User: The target is Polyketide cyclase / dehydrase and lipid transport, from Actinomycetes: MSGSPPFVDEHRITVGAPRERVWAAARDYCERSLVKDRDSPLFRLLGTEPRTGFTIAAQAPGKWLELEGRHRFAQYRLHFELDDLGGGSTGLAALTYADFPGLSGRVYRLLVVGSGGHRVAVRGMLRSISRSSRVD

The starting antibody Fv, with heavy (HC) and light (LC) chains each numbered sequentially: VH: EVQLVQSGAEVKKPGSSVKVSCKASGGTFSNYIISWVRQAPGQGLEWMGGIVTDLGRTNYAQKFQGRVTITADESTSTAYMELSSLRSEDTAVYYCARTAFGPRMIEIWGQGTLVTVSS VL: NFMLTQPHSVSESPGKTVTISCTRSSGSIGSNFVYWYQQRPGSAPTTVIYRNSNRSSGVPDRFSGSIDSSSNSASLTISGLKTEDEADYYCQSYDSSTYSIVFGGGTKLTVL

A model of the two together, with the target as the first chain:
């Protein structure tokens, strides 16, 4: 069917660290926080596949990293993109793509995306990556 | 919905300077690049330079290095492009554009500002 | 530094298909994404294709973009041509070594 779910939103942050360091921080964050096997009652309730919520679907080291996953209410993809801004700074963006099938999926979208919860979570990811990349 | 609104048309004499403003309304100005692109009558699009709004870091096309100054004021969500030592061949429509990180795609174009340089 | 070369003009009849090429002079076309802009007379450009092949919101399915490594070029293809497709089309890429946006010369599409 569709290989890429519809675009939902994007969030951006400017990071005061070189692209190589931001890449390392983003990759580490994703592996530790999004891909690593963690026991989560919420993820079990949602029926997430993989159980950790995400798996790394594709990457271009130093440039972008793409994760994907699905659960009862959504099929989703999270794409991180890095841009060398010069002067030792990096632009970091997180792009979200997701399908919300059926009425239950549309209700879920309203409760998570429409409420602002998704925005808070993604901005939290970006801030964590930014902090980790600047530690030195 | 974000819009970029530019200052009005200007008529200038050779040797003078022009400063075009570009205000972001209905959305965020931070964490983007504001690019300036011009188009002479009947000609194509020509990138002049850009500014990273949060950092103030600028990059200019070699052709305009030394004549163009791009600035941004986050408090008013406004970018400026100043072009000095104007010549008749600088007659063009000047666009500001919000440029995304990474892809360096122009997401949003301003309406354009006609600058006419005539003696 | 590289240039993007487009044909100056193309024309075709309504209902037919046209392809606009965008050839990169040095370095690989695949090094950076290619974008396509449509500009109607008297108006600012608008994005129709981003990241080589993705349509912008509101752009009809008959617009498509592609990359060809062997000819070192990108292409914008418009099928089922309509009179409202008559416009100037620009490809764009990015030179990361100089932090510069690079535009093609533009192509005037006439729908006869």
């Amino acid at each position: 069917m569709s290989g890429s779910p519809p675009f939902v939103d994007e969030h951006r942050i400017t990071v005061g660290a070189p692209r190589e360091r931001v890449w390392a921080a983003a990759r580490d964050y994703c592996e530790r926080s999004l891909v690593k096997d963690r026991d989560s009652p919420l993820f079990r309730l949602l029926g997430t596949e993989p159980r950790t919520g995400f798996t790394i679907a594709a990457q271009a080291p130093g440039k972008w990293l793409e994760l994907e996953g699905r659960h009862r209410f959504a099929q989703y993809r999270l794409h991180f993109e890095l841009d060398d801004l010069g002067g030792g700074s990096t632009g970091l963006a997180a792009l979200t793509y997701a399908d919300f099938p059926g009425l239950s999926g549309r209700v879920y979208r309203l409760l998570v995306v429409g409420s602002g919860g998704h925005r808070v979570a993604v901005r939290g990811m970006l801030r964590s990556i930014s902090r980790s990349s600047r530690v030195d | 919905e974000v819009q970029l609104v530019q200052s009005g048309a200007e008529v200038k004499k050779p040797g003078s300077s022009v400063k075009v403003s570009c205000k972001a309304s209905g959305g965020t100005f931070s964490n983007y690049i504001i690019s300036w692109v011009r188009q002479a009558p009947g000609q194509g699009l020509e990138w002049m330079g850009g500014i990273v709004t949060d950092l103030g870091r600028t990059n200019y096309a070699q052709k305009f290095q030394g004549r163009v100054t791009i600035t941004a004021d986050e408090s008013t969500s406004t970018a400026y492009m100043e072009l000095s030592s104007l010549r008749s061949e600088d007659t063009a429509v000047y666009y500001c554009a919000r440029t995304a990180f990474g892809p360096r795609m122009i997401e949003i174009w301003g309406q354009g500002t006609l600058v006419t340089v005539s003696s | 530094n590289f240039m993007l070369t487009q044909p100056h003009s193309v024309s075709e009849s309504p209902g037919k298909t046209v392809t606009i090429s965008c050839t990169r002079s040095s370095g690989s076309i695949g090094s950076n994404f290619v974008y396509w802009y449509q500009q109607r007379p008297g108006s600012a450009p608008t994005t129709v294709i981003y990241r080589n092949s993705n349509r912008s919101s509101g752009v009809p399915d008959r617009f498509s973009g592609s990359i060809d490594s062997s000819s070192n070029s990108a292409s914008l293809t418009i099928s089922g041509l309509k009179t409202e497709d008559e416009a100037d089309y620009y490809c764009q890429s990015y030179d990361s070594s100089t932090y510069s946006i690079v535009f093609g010369g533009g192509t005037k599409l006439t729908v006869l």

Expert: All structures and changes in binding here are predictions, not measurements.

User: Is the variant with HC F101W and LC Y99N a better binder than the starting design, our reference?

Expert: The reference has no reliable pose, so the old residues' contacts are unknown. The variant is predicted to be poorer. It cannot be placed confidently either, leaving the loss unexplained.

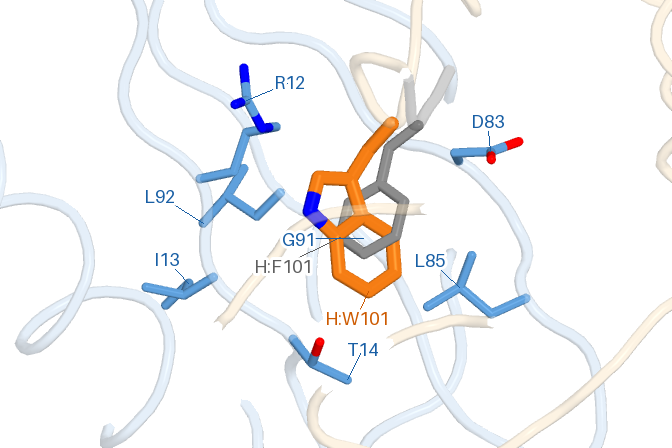
HC F101W near target Arg12, Thr14 and Leu85, with the old side chain gray, the new orange and target residues blue. These views use one predicted model apiece and draw its polar contacts as dashes; the description keeps to bonds found in a majority of the models.

User: Is HC A100V with LC Y94V a poorer binder?

Expert: Yes, it is predicted to be poorer. Its pose is also uncertain, and neither replacement can be blamed alone.

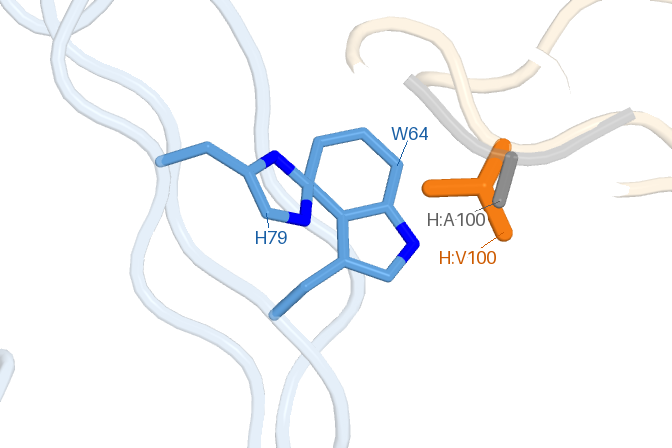
HC A100V near target Trp64 and His79, with the old binder laid onto the new pose.

User: Does HC Y32Q improve binding?

Expert: No, computed binding declines, again without a dependable pose to explain why.

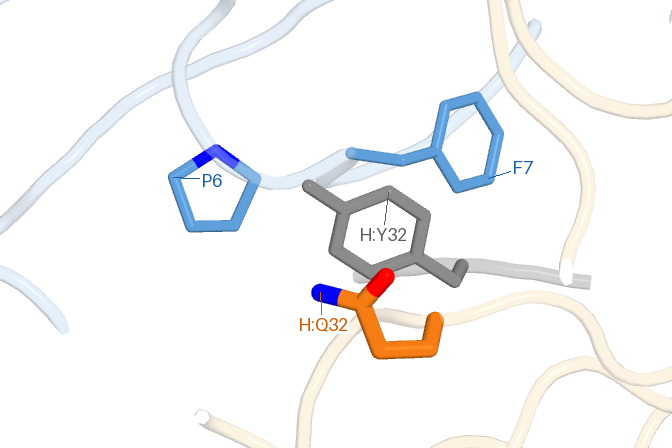
HC Y32Q near target Pro6 and Phe7, with the old binder laid onto the new pose.

User: Would binding be better or worse after HC G102A?

Expert: Far better in the prediction, and this becomes the reference. A confident pose emerges, with the alanine grazing target Glu81 and Asp83. Such light contact suggests that it helps mainly by restricting the CDR-H3 loop, which glycine leaves flexible.

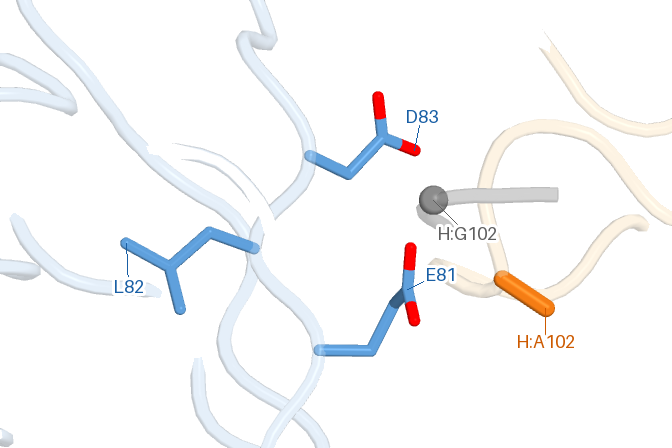
HC G102A beside target Glu81, Leu82 and Asp83.

User: HC Asn31, in CDR-H1, hydrogen-bonds to target Arg12 and Thr14 and rests against Arg12 and Ile13. Is N31S a better binder?

Expert: Yes, it is predicted to be better, and becomes the reference. Serine keeps only the packing against target Arg12. Lost hydrogen bonds do not explain a gain, but a smaller residue may fit more easily.

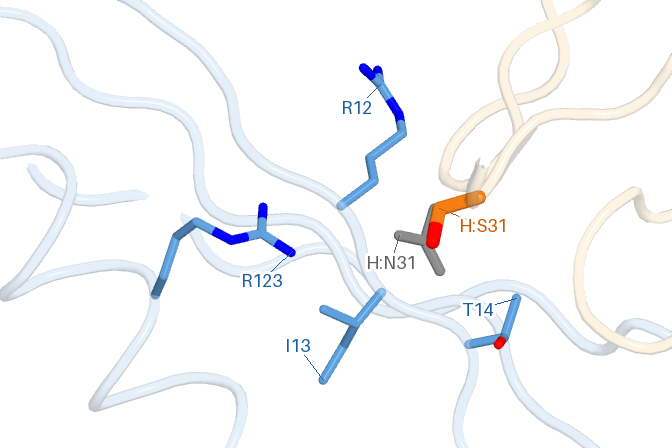
HC N31S beside target Arg12, Ile13 and Thr14.

User: HC Leu55, in CDR-H2, lies against target Thr14. Is L55E poorer?

Expert: Yes, far poorer as modelled. Glutamate keeps that contact and hydrogen-bonds to target Ser89, but HC Asp54 and Phe101 stop packing against Thr14. Another negative charge beside HC Asp54 may unsettle this patch.

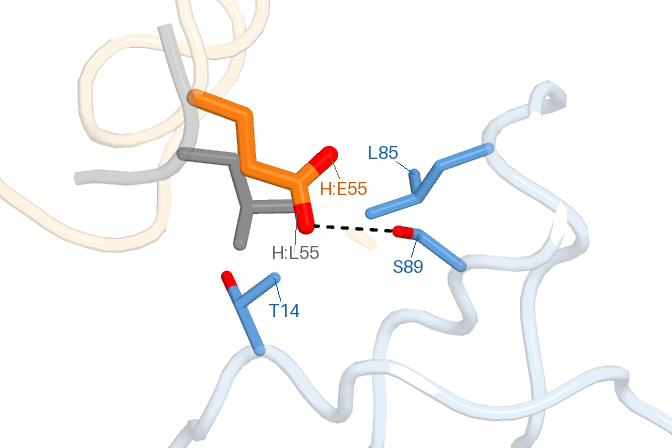
HC L55E beside target Thr14, Leu85 and Ser89.

User: HC Ser30 makes no lasting target contact. Does S30Y improve binding?

Expert: No, predicted binding declines. Tyrosine finds no steady partner either, so contacts offer no explanation.

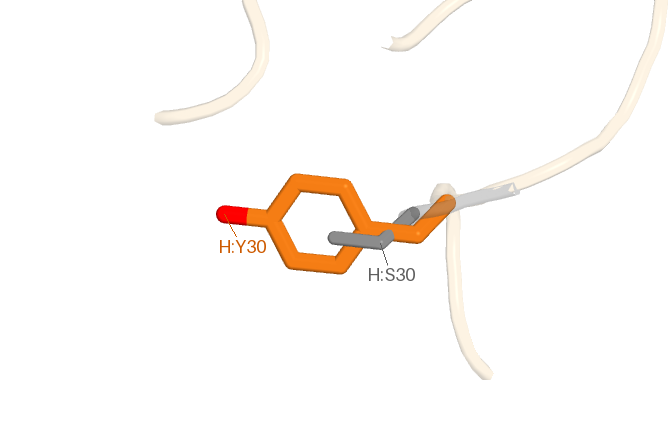
HC S30Y, with no target residue close enough to draw.

User: HC Arg57 lies against target Gly86 and Gly87, bonding to the Gly86 backbone. HC Ala102 touches target Glu81, and its backbone bonds to Asp83. Better or worse after R57T with A102G?

Expert: Far worse, by prediction. Threonine bonds to target Ser89 instead, while glycine keeps the Asp83 bond but loses Glu81. HC Arg104 also stops packing against target Asp83. Renewed loop flexibility could contribute, though the replacements' effects cannot be separated.

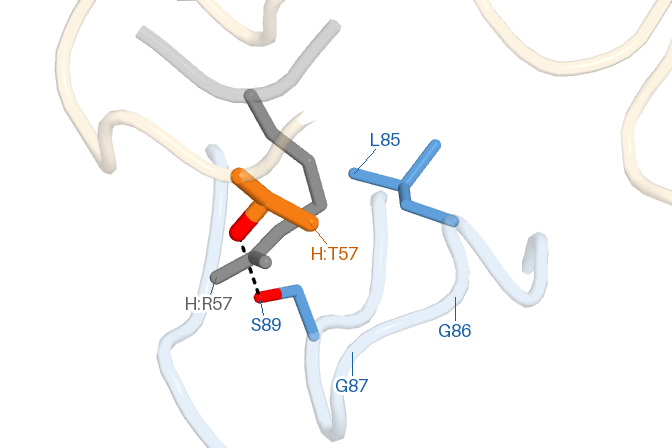
HC R57T beside target Gly86, Gly87 and Ser89.

User: HC Tyr32 just brushes target Arg12. Is Y32F a better binder?

Expert: No, it is predicted to be poorer. Phenylalanine packs against target Arg12, but HC Arg98 now sits near that arginine too, possibly adding repulsion.

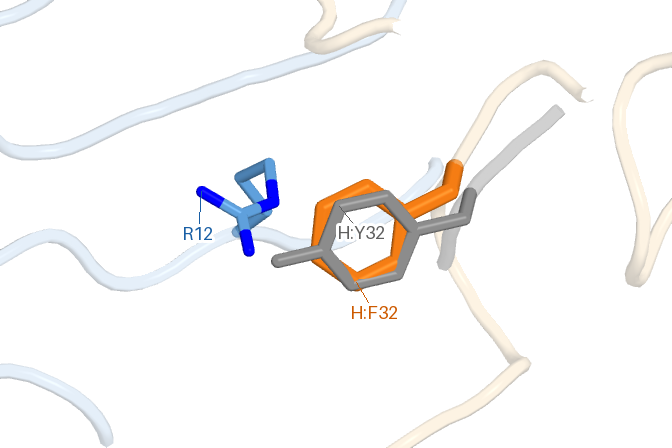
HC Y32F beside target Arg12.

User: HC Ser31 rests against target Arg12. Is S31I poorer?

Expert: Yes, far poorer in the prediction. Isoleucine keeps the same contact, so the cause may be its branched, nonpolar bulk, consistent with serine also outperforming the larger asparagine.

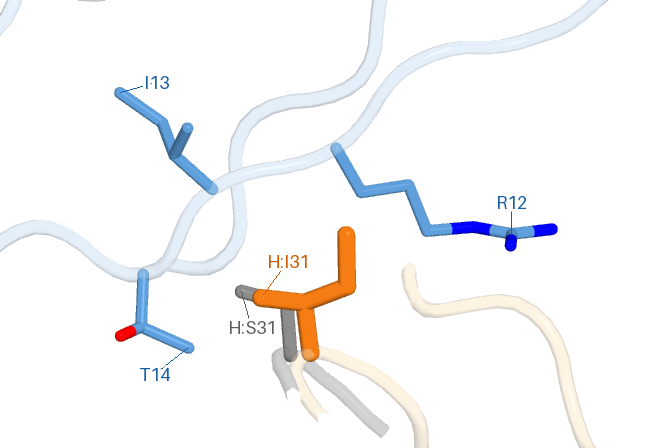
HC S31I beside target Arg12, Ile13 and Thr14.

User: LC Arg51, in CDR-L2, sits near the similarly charged target Arg12. Does R51L improve binding?

Expert: No, computed binding declines sharply and the pose becomes uncertain. The arginine seems to have a role that its apparent charge conflict does not reveal.

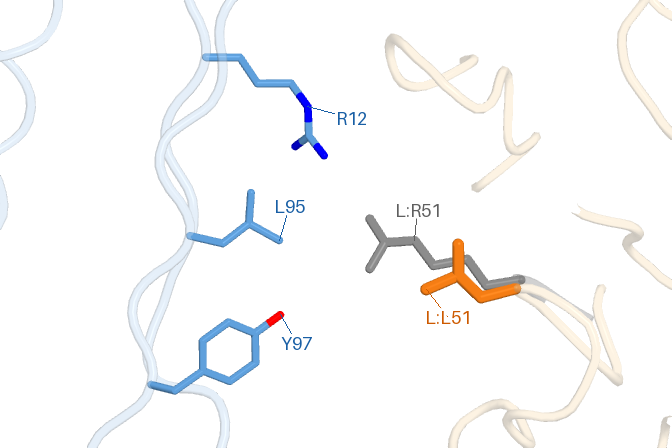
LC R51L laid onto the reference pose, near target Arg12, Leu95 and Tyr97.

User: LC Tyr99, in CDR-L3, hydrogen-bonds to target Asp84 and covers Asp84, Leu85 and Gly86. Better or worse after Y99N alone?

Expert: Far worse as modelled, with no reliable pose. Asparagine is probably too short to supply both the ring's packing and the hydroxyl's bond.

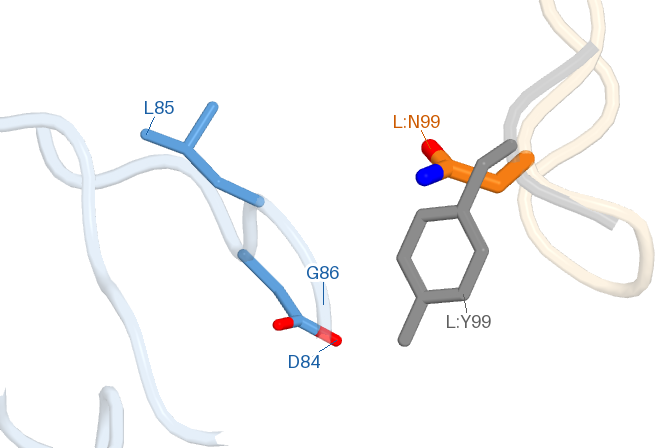
LC Y99N laid onto the reference pose, near target Asp84, Leu85 and Gly86.

User: HC Arg57 contacts target Gly86 and Gly87, while HC Arg104 forms a salt bridge with target Asp83 and bonds to the Asp84 backbone. Is R57E with R104N a better binder?

Expert: No, it is predicted to be far poorer and cannot be placed confidently. Removing positive charges and adding a negative one probably suits this acidic stretch badly, although neither replacement is isolated.

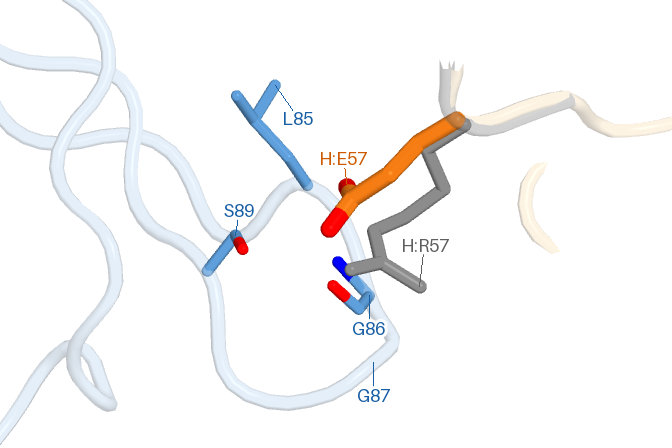
HC R57E laid onto the reference pose, near target Leu85, Gly86 and Gly87.

User: HC Ser31 touches target Arg12, and HC Asp54 packs against and hydrogen-bonds to target Thr14. Is S31M with D54Q poorer?

Expert: Yes, far poorer by prediction. Methionine shifts to target Ile13, and glutamine keeps the Thr14 bond without the packing. Salt bridges appear elsewhere, but LC Tyr99 loses target Leu85. Either longer side chain may push the interface out of alignment.

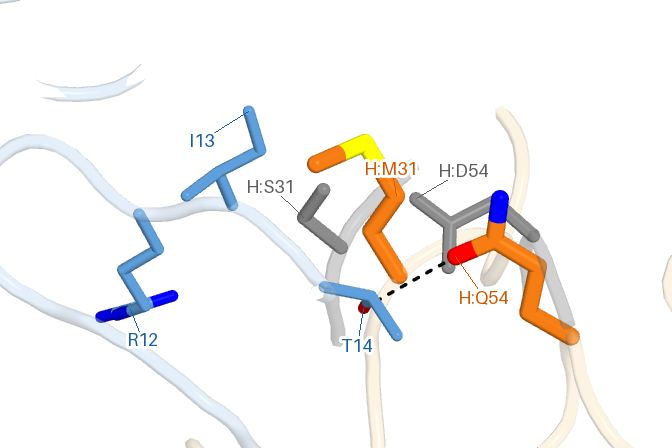
HC S31M and D54Q beside target Arg12, Ile13 and Thr14.

User: HC Tyr32 and Ala100 both graze target Arg12. Does Y32F with A100K improve binding?

Expert: Yes, predicted binding improves, and both enter the reference. Phenylalanine has no steady contact, while lysine forms a salt bridge with target Glu10 and packs against Arg12 despite their like charges. HC Glu107 also no longer sits close to target Glu10. Since Y32F alone did worse, the lysine likely supplies the gain.

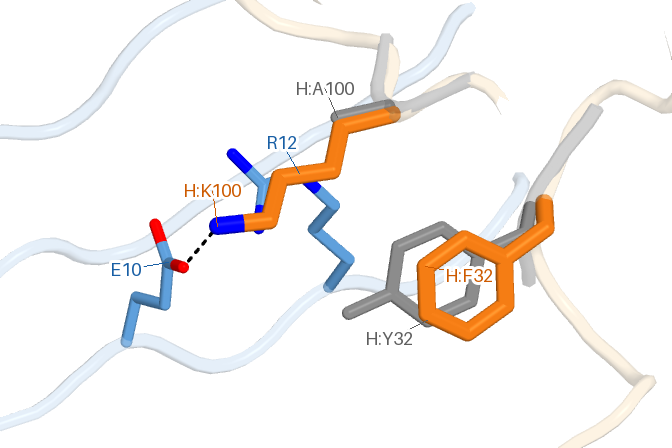
HC A100K and Y32F with target Glu10 and Arg12.

User: HC Val52, in CDR-H2, packs against target Leu85. Better or worse after V52M?

Expert: Far worse, as computed. Methionine keeps that contact, but HC Asp54 loses target Thr14 and HC Arg57 loses target Gly87. The extra length probably displaces the loop, and new LC contacts with target Lys63 and Glu81 do not compensate.

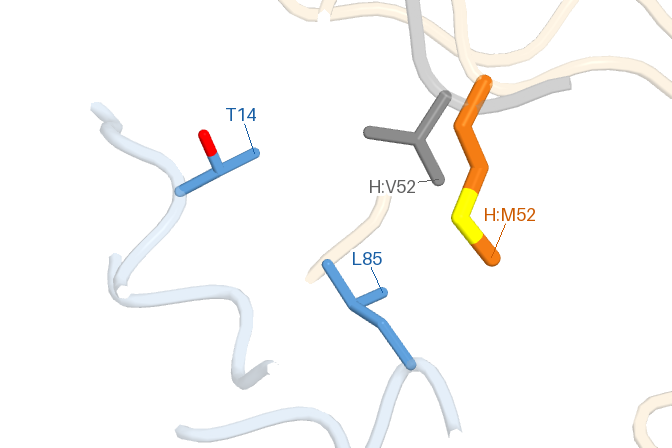
HC V52M beside target Thr14 and Leu85.

User: LC Arg51 still sits near target Arg12. Is R51A a better binder?

Expert: No, it is predicted to be far poorer. Alanine makes no steady contact, HC Pro103 loses target Glu81, and HC Glu107 again approaches the like-charged target Glu10. With leucine also unfavorable, the arginine may support the position of CDR-H3 or the local charge balance.

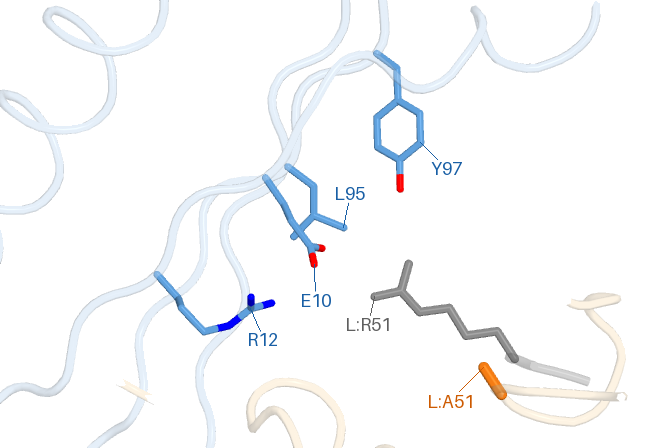
LC R51A near target Glu10, Arg12, Leu95 and Tyr97.

User: Which design is best overall?

Expert: The one carrying HC N31S, Y32F, A100K and G102A, predicted to bind far better than the start: VH: EVQLVQSGAEVKKPGSSVKVSCKASGGTFSSFIISWVRQAPGQGLEWMGGIVTDLGRTNYAQKFQGRVTITADESTSTAYMELSSLRSEDTAVYYCARTKFAPRMIEIWGQGTLVTVSS VL: NFMLTQPHSVSESPGKTVTISCTRSSGSIGSNFVYWYQQRPGSAPTTVIYRNSNRSSGVPDRFSGSIDSSSNSASLTISGLKTEDEADYYCQSYDSSTYSIVFGGGTKLTVL

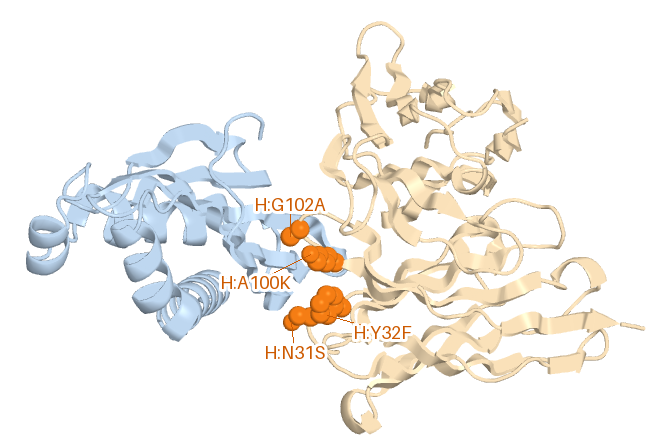
The final complex, with the target pale blue, the binder pale orange and side chains that differ from the start as orange spheres.

User: What does this target want from a binder?

Expert: The predictions favor a CDR-H3 that fits closely against the target's strands. HC Phe101 spreads its ring over target Arg12 to Thr14, Leu85 and Gly91. Alanine is preferred to glycine at HC 102, where the backbone bonds to target Arg12 and Asp83. Positive side chains flank them, with HC Lys100 meeting target Glu10 and HC Arg104 meeting target Asp83.

Around that core, the predictions favor keeping the aromatic LC Tyr99 and long, basic HC Arg57 along target Asp84 to Gly87, compact HC Val52 against target Leu85, and polar HC Asp54 with nonpolar HC Leu55 at target Thr14. They also favor a small residue at HC 31.

They argue against extra bulk at HC 31 or 52, an acid at HC 55, shortening LC Tyr99, and removing LC Arg51 merely because it lies near a like charge.